Side-chain swaps in a minibinder against a putative cysteine synthase

The target was a putative cysteine synthase from Sinorhizobium fredii.

Target sequence: MLHTTVTQLIGQTPVMSIDVPGRNATLVLKIEKNNPGGSMKDRMARSMVIAALQDGRLPPGGTIVESSSGNTGTGLALAALEFGLRFIAVVDHHAAPDKIRMMRALGAEIRYVEGDFREDEVAVVERQRLAAQLGAQLPGALFMNQSDNPANPEGYTGLVDELVAQLPDGIDAFVGCVGTGGSMTGISQRLKRNNPAVRTIAVEPAGSIVFGKPGHPYYQSGTGTPAGDEVGKVLDYGCIDEGVQVTDTQAFETARYIARRKGLLVGGSTGGAIYKALEFIGAGKLTGTVVTTVADGGEKYLGTIFDEEWMAKRRLLDPAIAAQLDGWLFGKARAA

Starting binder sequence: SPEELFRQAYKYLLMGRFEEALKRLEEVVKENPDHPRALYNIALVHFWQGNTEKSIETFERAIEVDPSNVVYWAWLAFLLYRTGRPEEARKVLEEGLQRFPESERLKELLERLKKE

Predicted starting complex, target first:
């Protein structure tokens, strides 16, 4: 198909399989890093903007506002360009400079929150407060409010329709990351509508509070709910069969492993989802076709996850993870 | 039913599947030619697909059906301006402001036109 706009390139992403010998399972990766903004958030960003234009909350030539320095911000910048809107991204001074540069290159206006913030928590509340304030006070502006916007999970129903067409023999389980809950909810609800028996497993960072565990700092970006923040209102716990935690070490070592063994650069949250999917397969808890998403690419993490010094300084290296993954994926002890 | 068709169209819009959405919306209008929300969404889809003349015609129809919705006036003026028809945009804004004299959005659009 010959497309004429960048947002028409959102979706229709490929799938890639990894057979897991001796476990009666295949791990299927939905390659969402192939979206034009580099992540699955392109889908929900388009959905939220279309919904707001369609129902009249957002006027023509208006302004969208959101608290994000990451994948949601990039997706909204793309949508704003296509639909003739301004985009104000509300960030704090801990935002990665390259992520800010990307949003500026796509025409986003950057607004910084003021104040002394601990690196890991308090700024999230102030960013959301400022975003809501700007949406309410600026003429023709609207805070997208991804954590409480039903168009967020609705933006992922097309992902499931693609999966169903790509995997005609069926899907037995979905293992997905949970941040706002948009993708986990949207994908899980649609999968269960198609097949109520599908297993849905939500993965959060250790230190995230989504499933009621004590909060502590973590390095995984774009996933989880840190202490001091609220779990996204779009999250439907009823469509999730199990919530599990993954450590930064497990997630990041898995991302590094997949790059070395499969040539696929994945982000940290993807490493976490793959780790847990393989753990469940290795324990015999999941069989058949197990789907997860490659939510974004490892190219964004070359200075962190894929930097040995960065990992070592944070005590995130653990060579036992690669051996564990070998045991699950390739049958490390098959000759014994 | 027209309500089910509209709900299906809305889901397709959120997925960016504009042709499937348009098909359902056109069925709604076939059964109820004066359905203002369906006309509005048809006009938006035409705009998003680059069918500008059709979009403008459909917004004009939406205004005929429901002249009380300032959003339709704002969109029509915006489309006319954006496609190089500023005098027509100005006329729409001036007529809209007679109906909605307190609309900040119509005032803002008119002010932007005057700076051009």
């Amino acid at each position: 198909m010959l497309h004429t706009t960048v947002t028409q390139l959102i979706g229709q992403t490929p799938v890639m399989s990894i057979d897991v010998p001796g476990r009666n399972a295949t791990l299927v990766l939905k390659i969402e890093k192939n979206n034009p903004g580099g992540s699955m958030k392109d889908r929900m960003a388009r959905s939220m903007v279309i919904a707001a234009l369609q129902d009249g909350r957002l006027p023509p030539g208006g302004t969208i506002v959101e608290s994000s320095s990451g994948n949601t911000g990039t997706g909204l910048a793309l949508a704003a360009l296509e639909f003739g809107l301004r985009f104000i991204a509300v960030v704090d001074h801990h935002a990665a400079p390259d992520k800010i540069r990307m949003m500026r290159a796509l025409g986003a206006e950057i607004r910084y929150v003021e104040g002394d913030f601990r690196e890991d928590e308090v700024a999230v509340v102030e960013r959301q407060r400022l975003a809501a304030q700007l949406g309410a006070q600026l003429p023709g502006a609207l805070f997208m409010n991804q954590s409480d916007n039903p168009a967020n999970p609705e933006g992922y129903t097309g992902l499931v329709d693609e999966l169903v067409a790509q995997l005609p023999d069926g899907i037995d389980a979905f293992v997905g990351c949970v941040g706002t809950g948009g993708s986990m909810t949207g994908i899980s609800q649609r999968l269960k509508r198609n097949n109520p028996a599908v297993r849905t497993i939500a993965v959060e960072p250790a230190g995230s509070i989504v499933f009621g565990k004590p909060g502590h700092p973590y390095y995984q970006s774009g996933t989880g709910t840190p202490a001091g923040d609220e779990v996204g209102k779009v999250l439907d716990y009823g469509c999730i069969d199990e919530g599990v935690q993954v450590t930064d070490t497990q997630a990041f070592e898995t991302a590094r492993y997949i790059a070395r063994r499969k040539g696929l650069l994945v982000g940290g949250s993807t490493g976490g989802a793959i780790y847990k999917a393989l753990e469940f397969i290795g324990a015999g808890k999941l069989t058949g076709t197990v789907v997860t998403t490659v939510a974004d690419g490892g190219e964004k993490y070359l200075g962190t996850i894929f930097d040995e010094e960065w990992m070592a300084k944070r005590r995130l290296l653990d060579p036992a993870i690669a051996a564990q993954l070998d045991g699950w994926l390739f049958g490390k002890a098959r000759a014994a | 039913s027209p309500e089910e068709l509209f709900r299906q169209a809305y889901k397709y819009l959120l997925m960016g599947r504009f042709e499937e959405a348009l098909k359902r919306l056109e069925e709604v209008v076939k059964e109820n030619p004066d359905h203002p929300r369906a006309l509005y969404n048809i006009a938006l889809v035409h705009f998003w697909q680059g069918n500008t003349e059709k979009s403008i015609e459909t917004f004009e129809r939406a205004i005929e059906v429901d002249p009380s919705n300032v959003v339709y006036w704002a969109w029509l003026a915006f489309l006319l301006y954006r496609t190089g028809r500023p005098e027509e945009a100005r006329k729409v804004l001036e007529e809209g402001l007679q109906r909605f004299p307190e609309s900040e959005r119509l005032k803002e659009l008119l002010e932007r036109l005057k700076k051009e």

All structures were predicted, and every outcome rests on a computed interface score rather than a measurement.

1. The first variant was V28A + V71L. Neither binder valine, in helices 2 and 5 respectively, had a steady contact with the target. The pair was slightly superior by the score and became the best design so far. Leu71 grazed target Gly56 and Pro60, while binder Phe78 gained a contact with target Gly84 and binder Met15 lost one with target Thr157. The longer leucine may have reached the target loop more easily, but neither swap was tested alone.

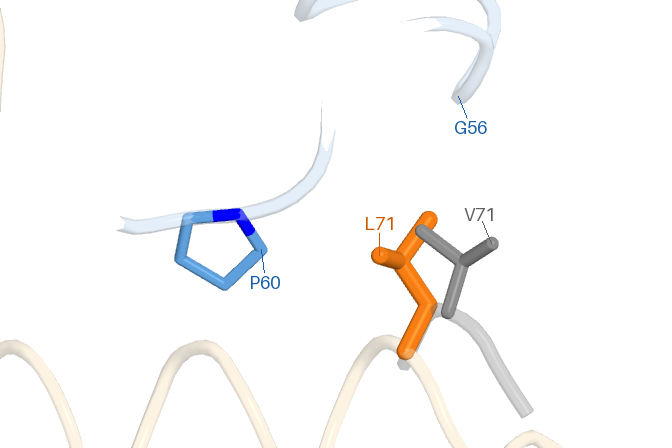
V71L is shown with target Gly56 and Pro60, with the old side chain in gray, the new one in orange and target residues in blue. Only one of the repeated predictions is pictured each time, with dashes for its possible hydrogen bonds; a bond that most other predictions lack is treated as absent in the text.

2. W75E replaced a helix 5 tryptophan that lay against target Leu53 and Pro60. The swap was predicted to be very harmful and was dropped. Glu75 kept only the Pro60 contact, and binder Asn41 lost its hydrogen bond to target Gln54. A charged carboxylate was probably a poor substitute for a broad ring on this nonpolar surface.

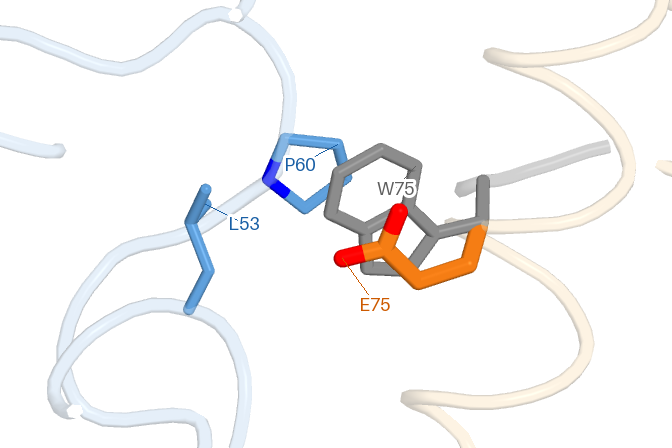
W75E is shown with target Leu53 and Pro60.

3. A28V + R112L restored valine at a position with no steady target contact and replaced binder Arg112 in helix 7, which hydrogen-bonded to the backbone of target Gly61. The score was about level with the best design so far, and the variant was not kept. Neither new residue held a target contact, which suggested that the hydrogen bond was dispensable.

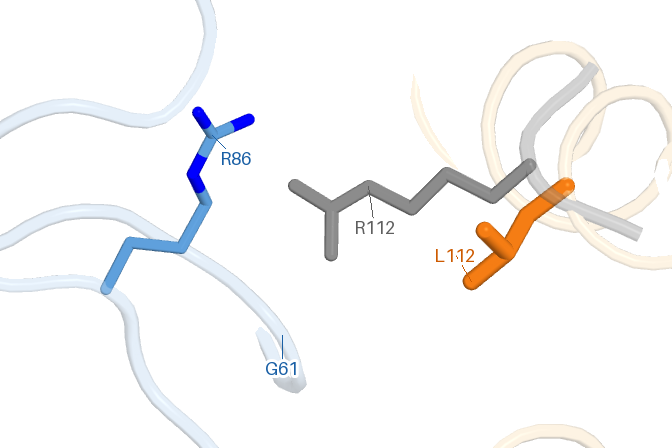
R112L is shown with target Gly61 and Arg86.

4. A74V enlarged a helix 5 alanine that rested on target Pro60. The swap was predicted to be harmless but offered no gain, so alanine stayed. Val74 still met Pro60, and binder Tyr40 shifted its hydrogen bond from the backbone of target Leu53 to that of Gln54. The site apparently had room for a slightly larger nonpolar group.

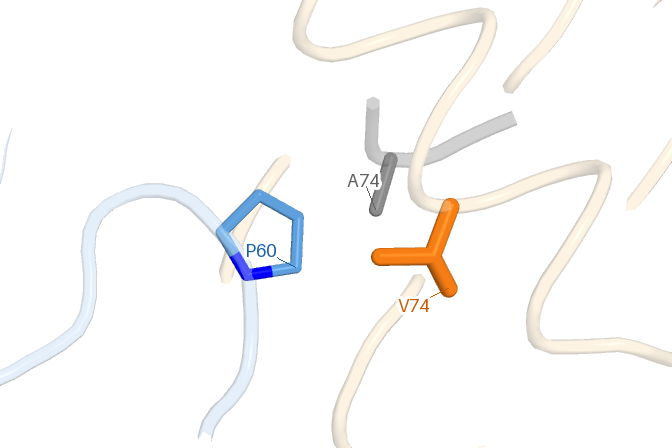
A74V is shown with target Pro60.

5. A28V + R112Y again changed binder Ala28, which lacked a steady partner, and Arg112, which bonded to the backbone of target Gly61. By the score it was neither superior nor inferior, and it was set aside. Tyr112 made no lasting target contact. With both leucine and tyrosine tolerated, the arginine seemed to contribute little, although each came together with A28V.

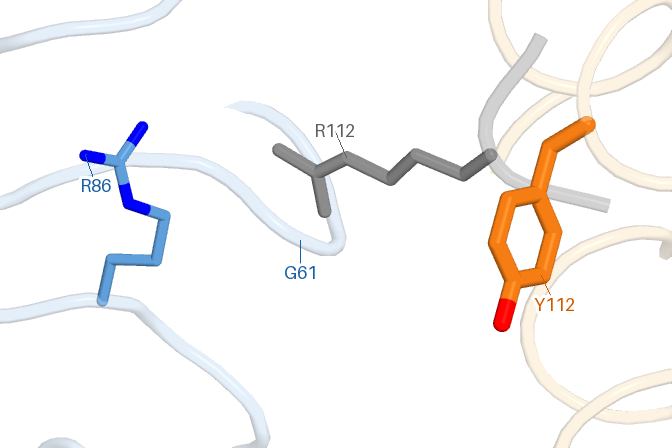
R112Y is shown with target Gly61 and Arg86.

6. R7K + A28V altered binder positions in helices 1 and 2, neither in steady contact with the target. Predicted to be slightly helpful, the pair was carried forward alongside Leu71. Lys7 and Val28 found no steady partners either, so the contacts did not explain the small gain.

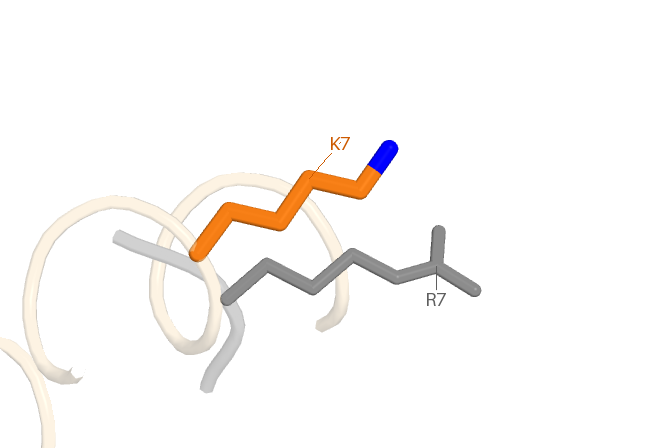
R7K is shown with no target residue near enough to be drawn.

7. K7R + R37Y returned arginine to binder position 7 and replaced Arg37 in helix 3. Neither outgoing residue had a regular partner on the target. The variant came out slightly inferior by the score and was dropped. Tyr37 formed a hydrogen bond to target Gln54, so an added bond did not guarantee a better design. The small loss could have come from either swap.

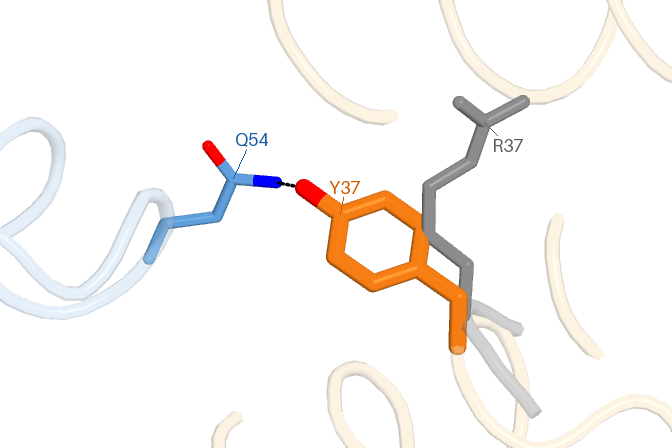
R37Y is shown with target Gln54.

8. K7R + A74G combined the same reversal at position 7 with removal of the binder methyl group that sat against target Pro60. This combination was predicted to be harmful, and the best design so far stood. Gly74 only brushed Pro60. Glycine offers less nonpolar surface than alanine or valine and tends to destabilize helices, which could explain the loss, though K7R may have shared in it.

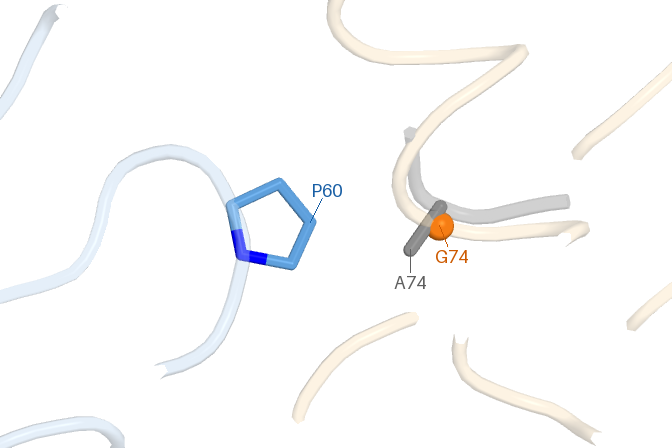
A74G is shown with target Pro60.

9. W48F changed a helix 3 tryptophan that nestled against target Ile50, Leu53 and Phe83. The variant was far superior by the score and became the best design so far. Phe48 touched the same residues, and binder Leu14 gained a contact with target Ile50. As the only swap, W48F earned the credit. The smaller ring, which lacks tryptophan's polar NH, probably fitted this hydrophobic patch better and may have let helix 1 settle closer.

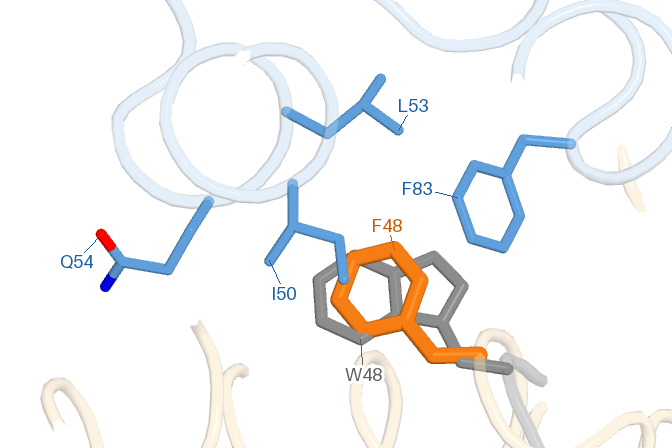
W48F is shown with target Ile50, Leu53, Gln54 and Phe83.

10. K7E + F48W reversed the charge at binder position 7, which had no steady target contact, and replaced the phenylalanine lying on target Ile50, Leu53 and Phe83. The pair was predicted to be strongly harmful and was rejected. Trp48 met the same patch and Glu7 found no partner, but binder Tyr40 lost its hydrogen bond to the backbone of target Gln54. Given the previous variant, tryptophan was the likelier cause.

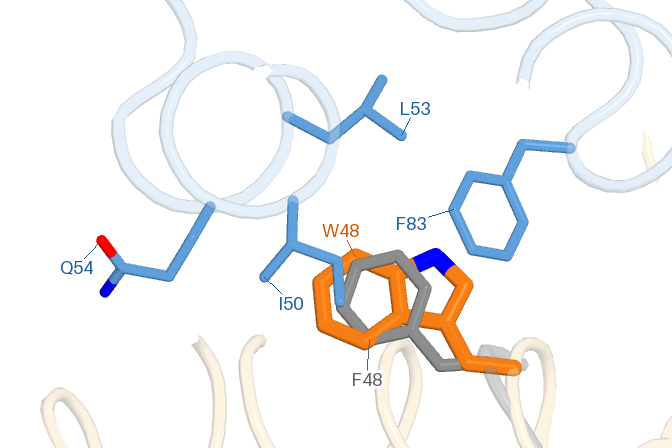
F48W is shown with target Ile50, Leu53, Gln54 and Phe83.

11. Q49T replaced a helix 3 glutamine whose backbone hydrogen-bonded to target Thr4. The score hardly moved, and glutamine was retained. Thr49 preserved that bond and added a contact with target Gln8. A bond made by the main chain can survive a change of side chain, which probably explained the tolerance.

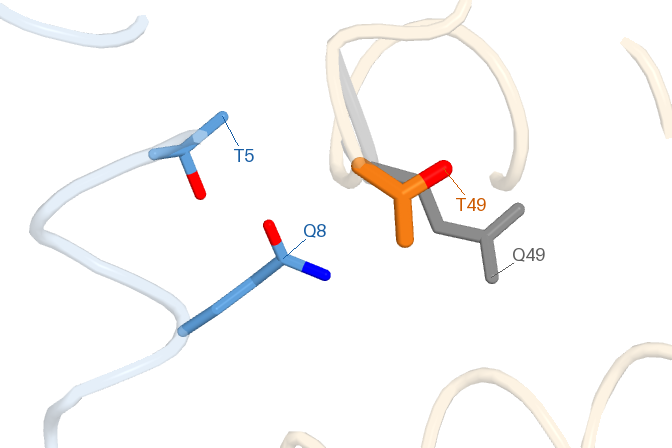
Q49T is shown with target Thr5 and Gln8.

12. K7R + K11Q + F48W changed the binder's unpartnered Lys7, its Lys11 in helix 1, which formed a salt bridge with target Glu154, and its Phe48 on the hydrophobic patch. Far inferior by the score, the variant was discarded. Gln11 only skimmed Glu154, and binder Leu14 lost its contact with target Ile50. Trp48 could have accounted for the drop by itself, so the value of the salt bridge remained unresolved.

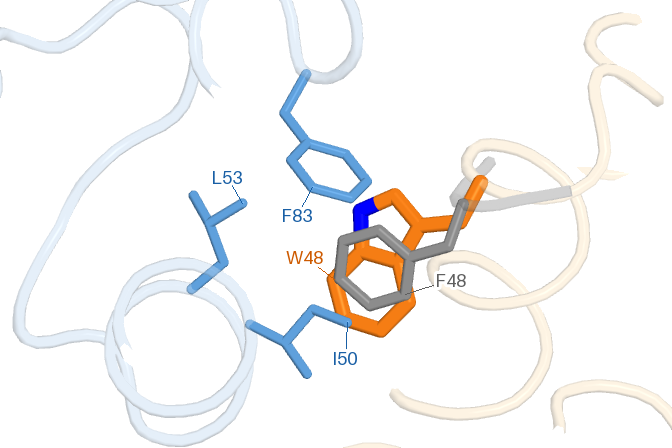
F48W is shown with target Ile50, Leu53 and Phe83.

13. K7R + F48W + R82Y joined the same swaps at positions 7 and 48 to one at binder Arg82 in helix 5, which lightly touched target Glu82 and Gly84. The prediction was that the set was very harmful, and it was not kept. Tyr82 retained only a faint contact with Gly84, while binder Leu14 lost its hold on target Ser47 and Ile50. Tryptophan probably dominated again, masking any effect of the tyrosine.

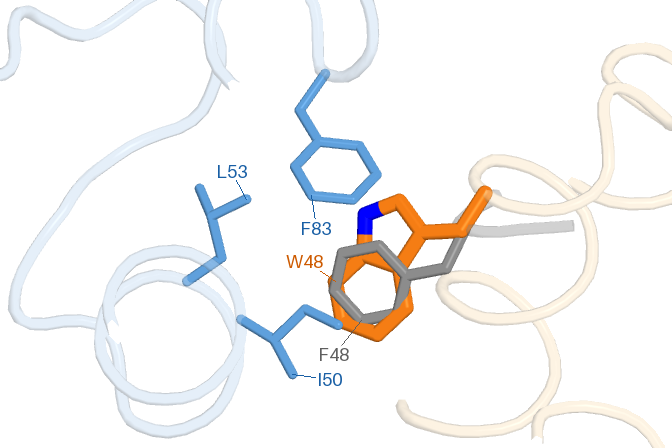
F48W is shown with target Ile50, Leu53 and Phe83.

14. K7R + L13F + F48W paired those swaps at positions 7 and 48 with a change to binder Leu13 in helix 1, which grazed target Ile50 and Gln54. The score placed this variant far below the best design so far, which stayed unchanged. Phe13 leaned against Gln54, but binder Tyr40 lost its hydrogen bond to that residue's backbone. This bond disappeared in every variant that restored Trp48, suggesting that the larger ring disturbed the neighboring interface. The effect of L13F could not be separated.

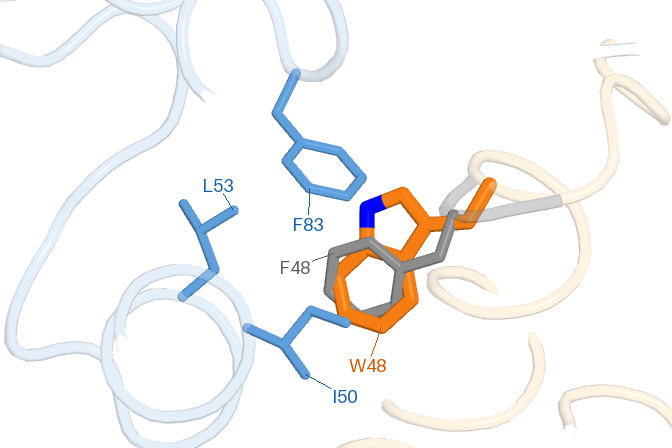
F48W is shown with target Ile50, Leu53 and Phe83.

The best design overall was variant 9, which differed from the start by R7K + W48F + V71L. It was far superior to the start by the score, and its interface was predicted with confidence.

Final binder sequence: SPEELFKQAYKYLLMGRFEEALKRLEEVVKENPDHPRALYNIALVHFFQGNTEKSIETFERAIEVDPSNVLYWAWLAFLLYRTGRPEEARKVLEEGLQRFPESERLKELLERLKKE

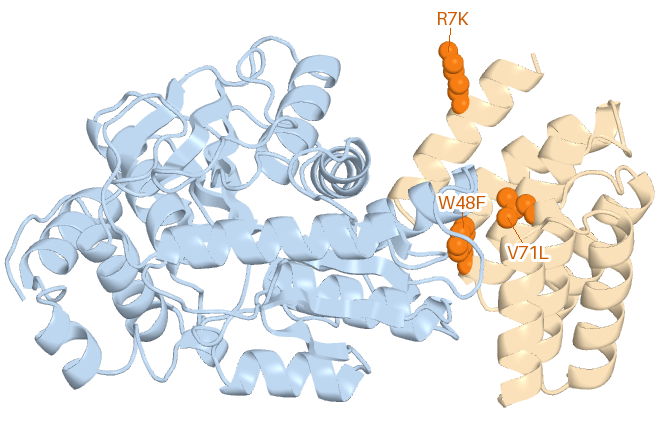
The final complex is shown with the target in pale blue, the binder in pale orange and the side chains that differ from the start as orange spheres.

The predictions favored a binder that covered the target's nonpolar surface with rings of suitable size. The clearest preferences were phenylalanine at binder position 48, against target Ile50, Leu53 and Phe83, and tryptophan at 75, against target Leu53 and Pro60. Binder position 74 suited a small nonpolar side chain, either alanine or valine. Leu71 and Lys7 came with slight gains, but only in paired swaps, while positions 49 and 112 tolerated the replacements tried.

Around this core, binder Leu14 lay against target Ile50 and its neighbors, and binder Phe78 against target Pro60, Gly61 and Gly84. Binder Tyr40 and Asn41 hydrogen-bonded to target Gln54, and binder Lys11 and Arg17 formed salt bridges with target Glu154 and Asp161, respectively. None of these positions was tested alone. The predictions argued against tryptophan at binder position 48, glutamate at 75 and, less certainly, glycine at 74.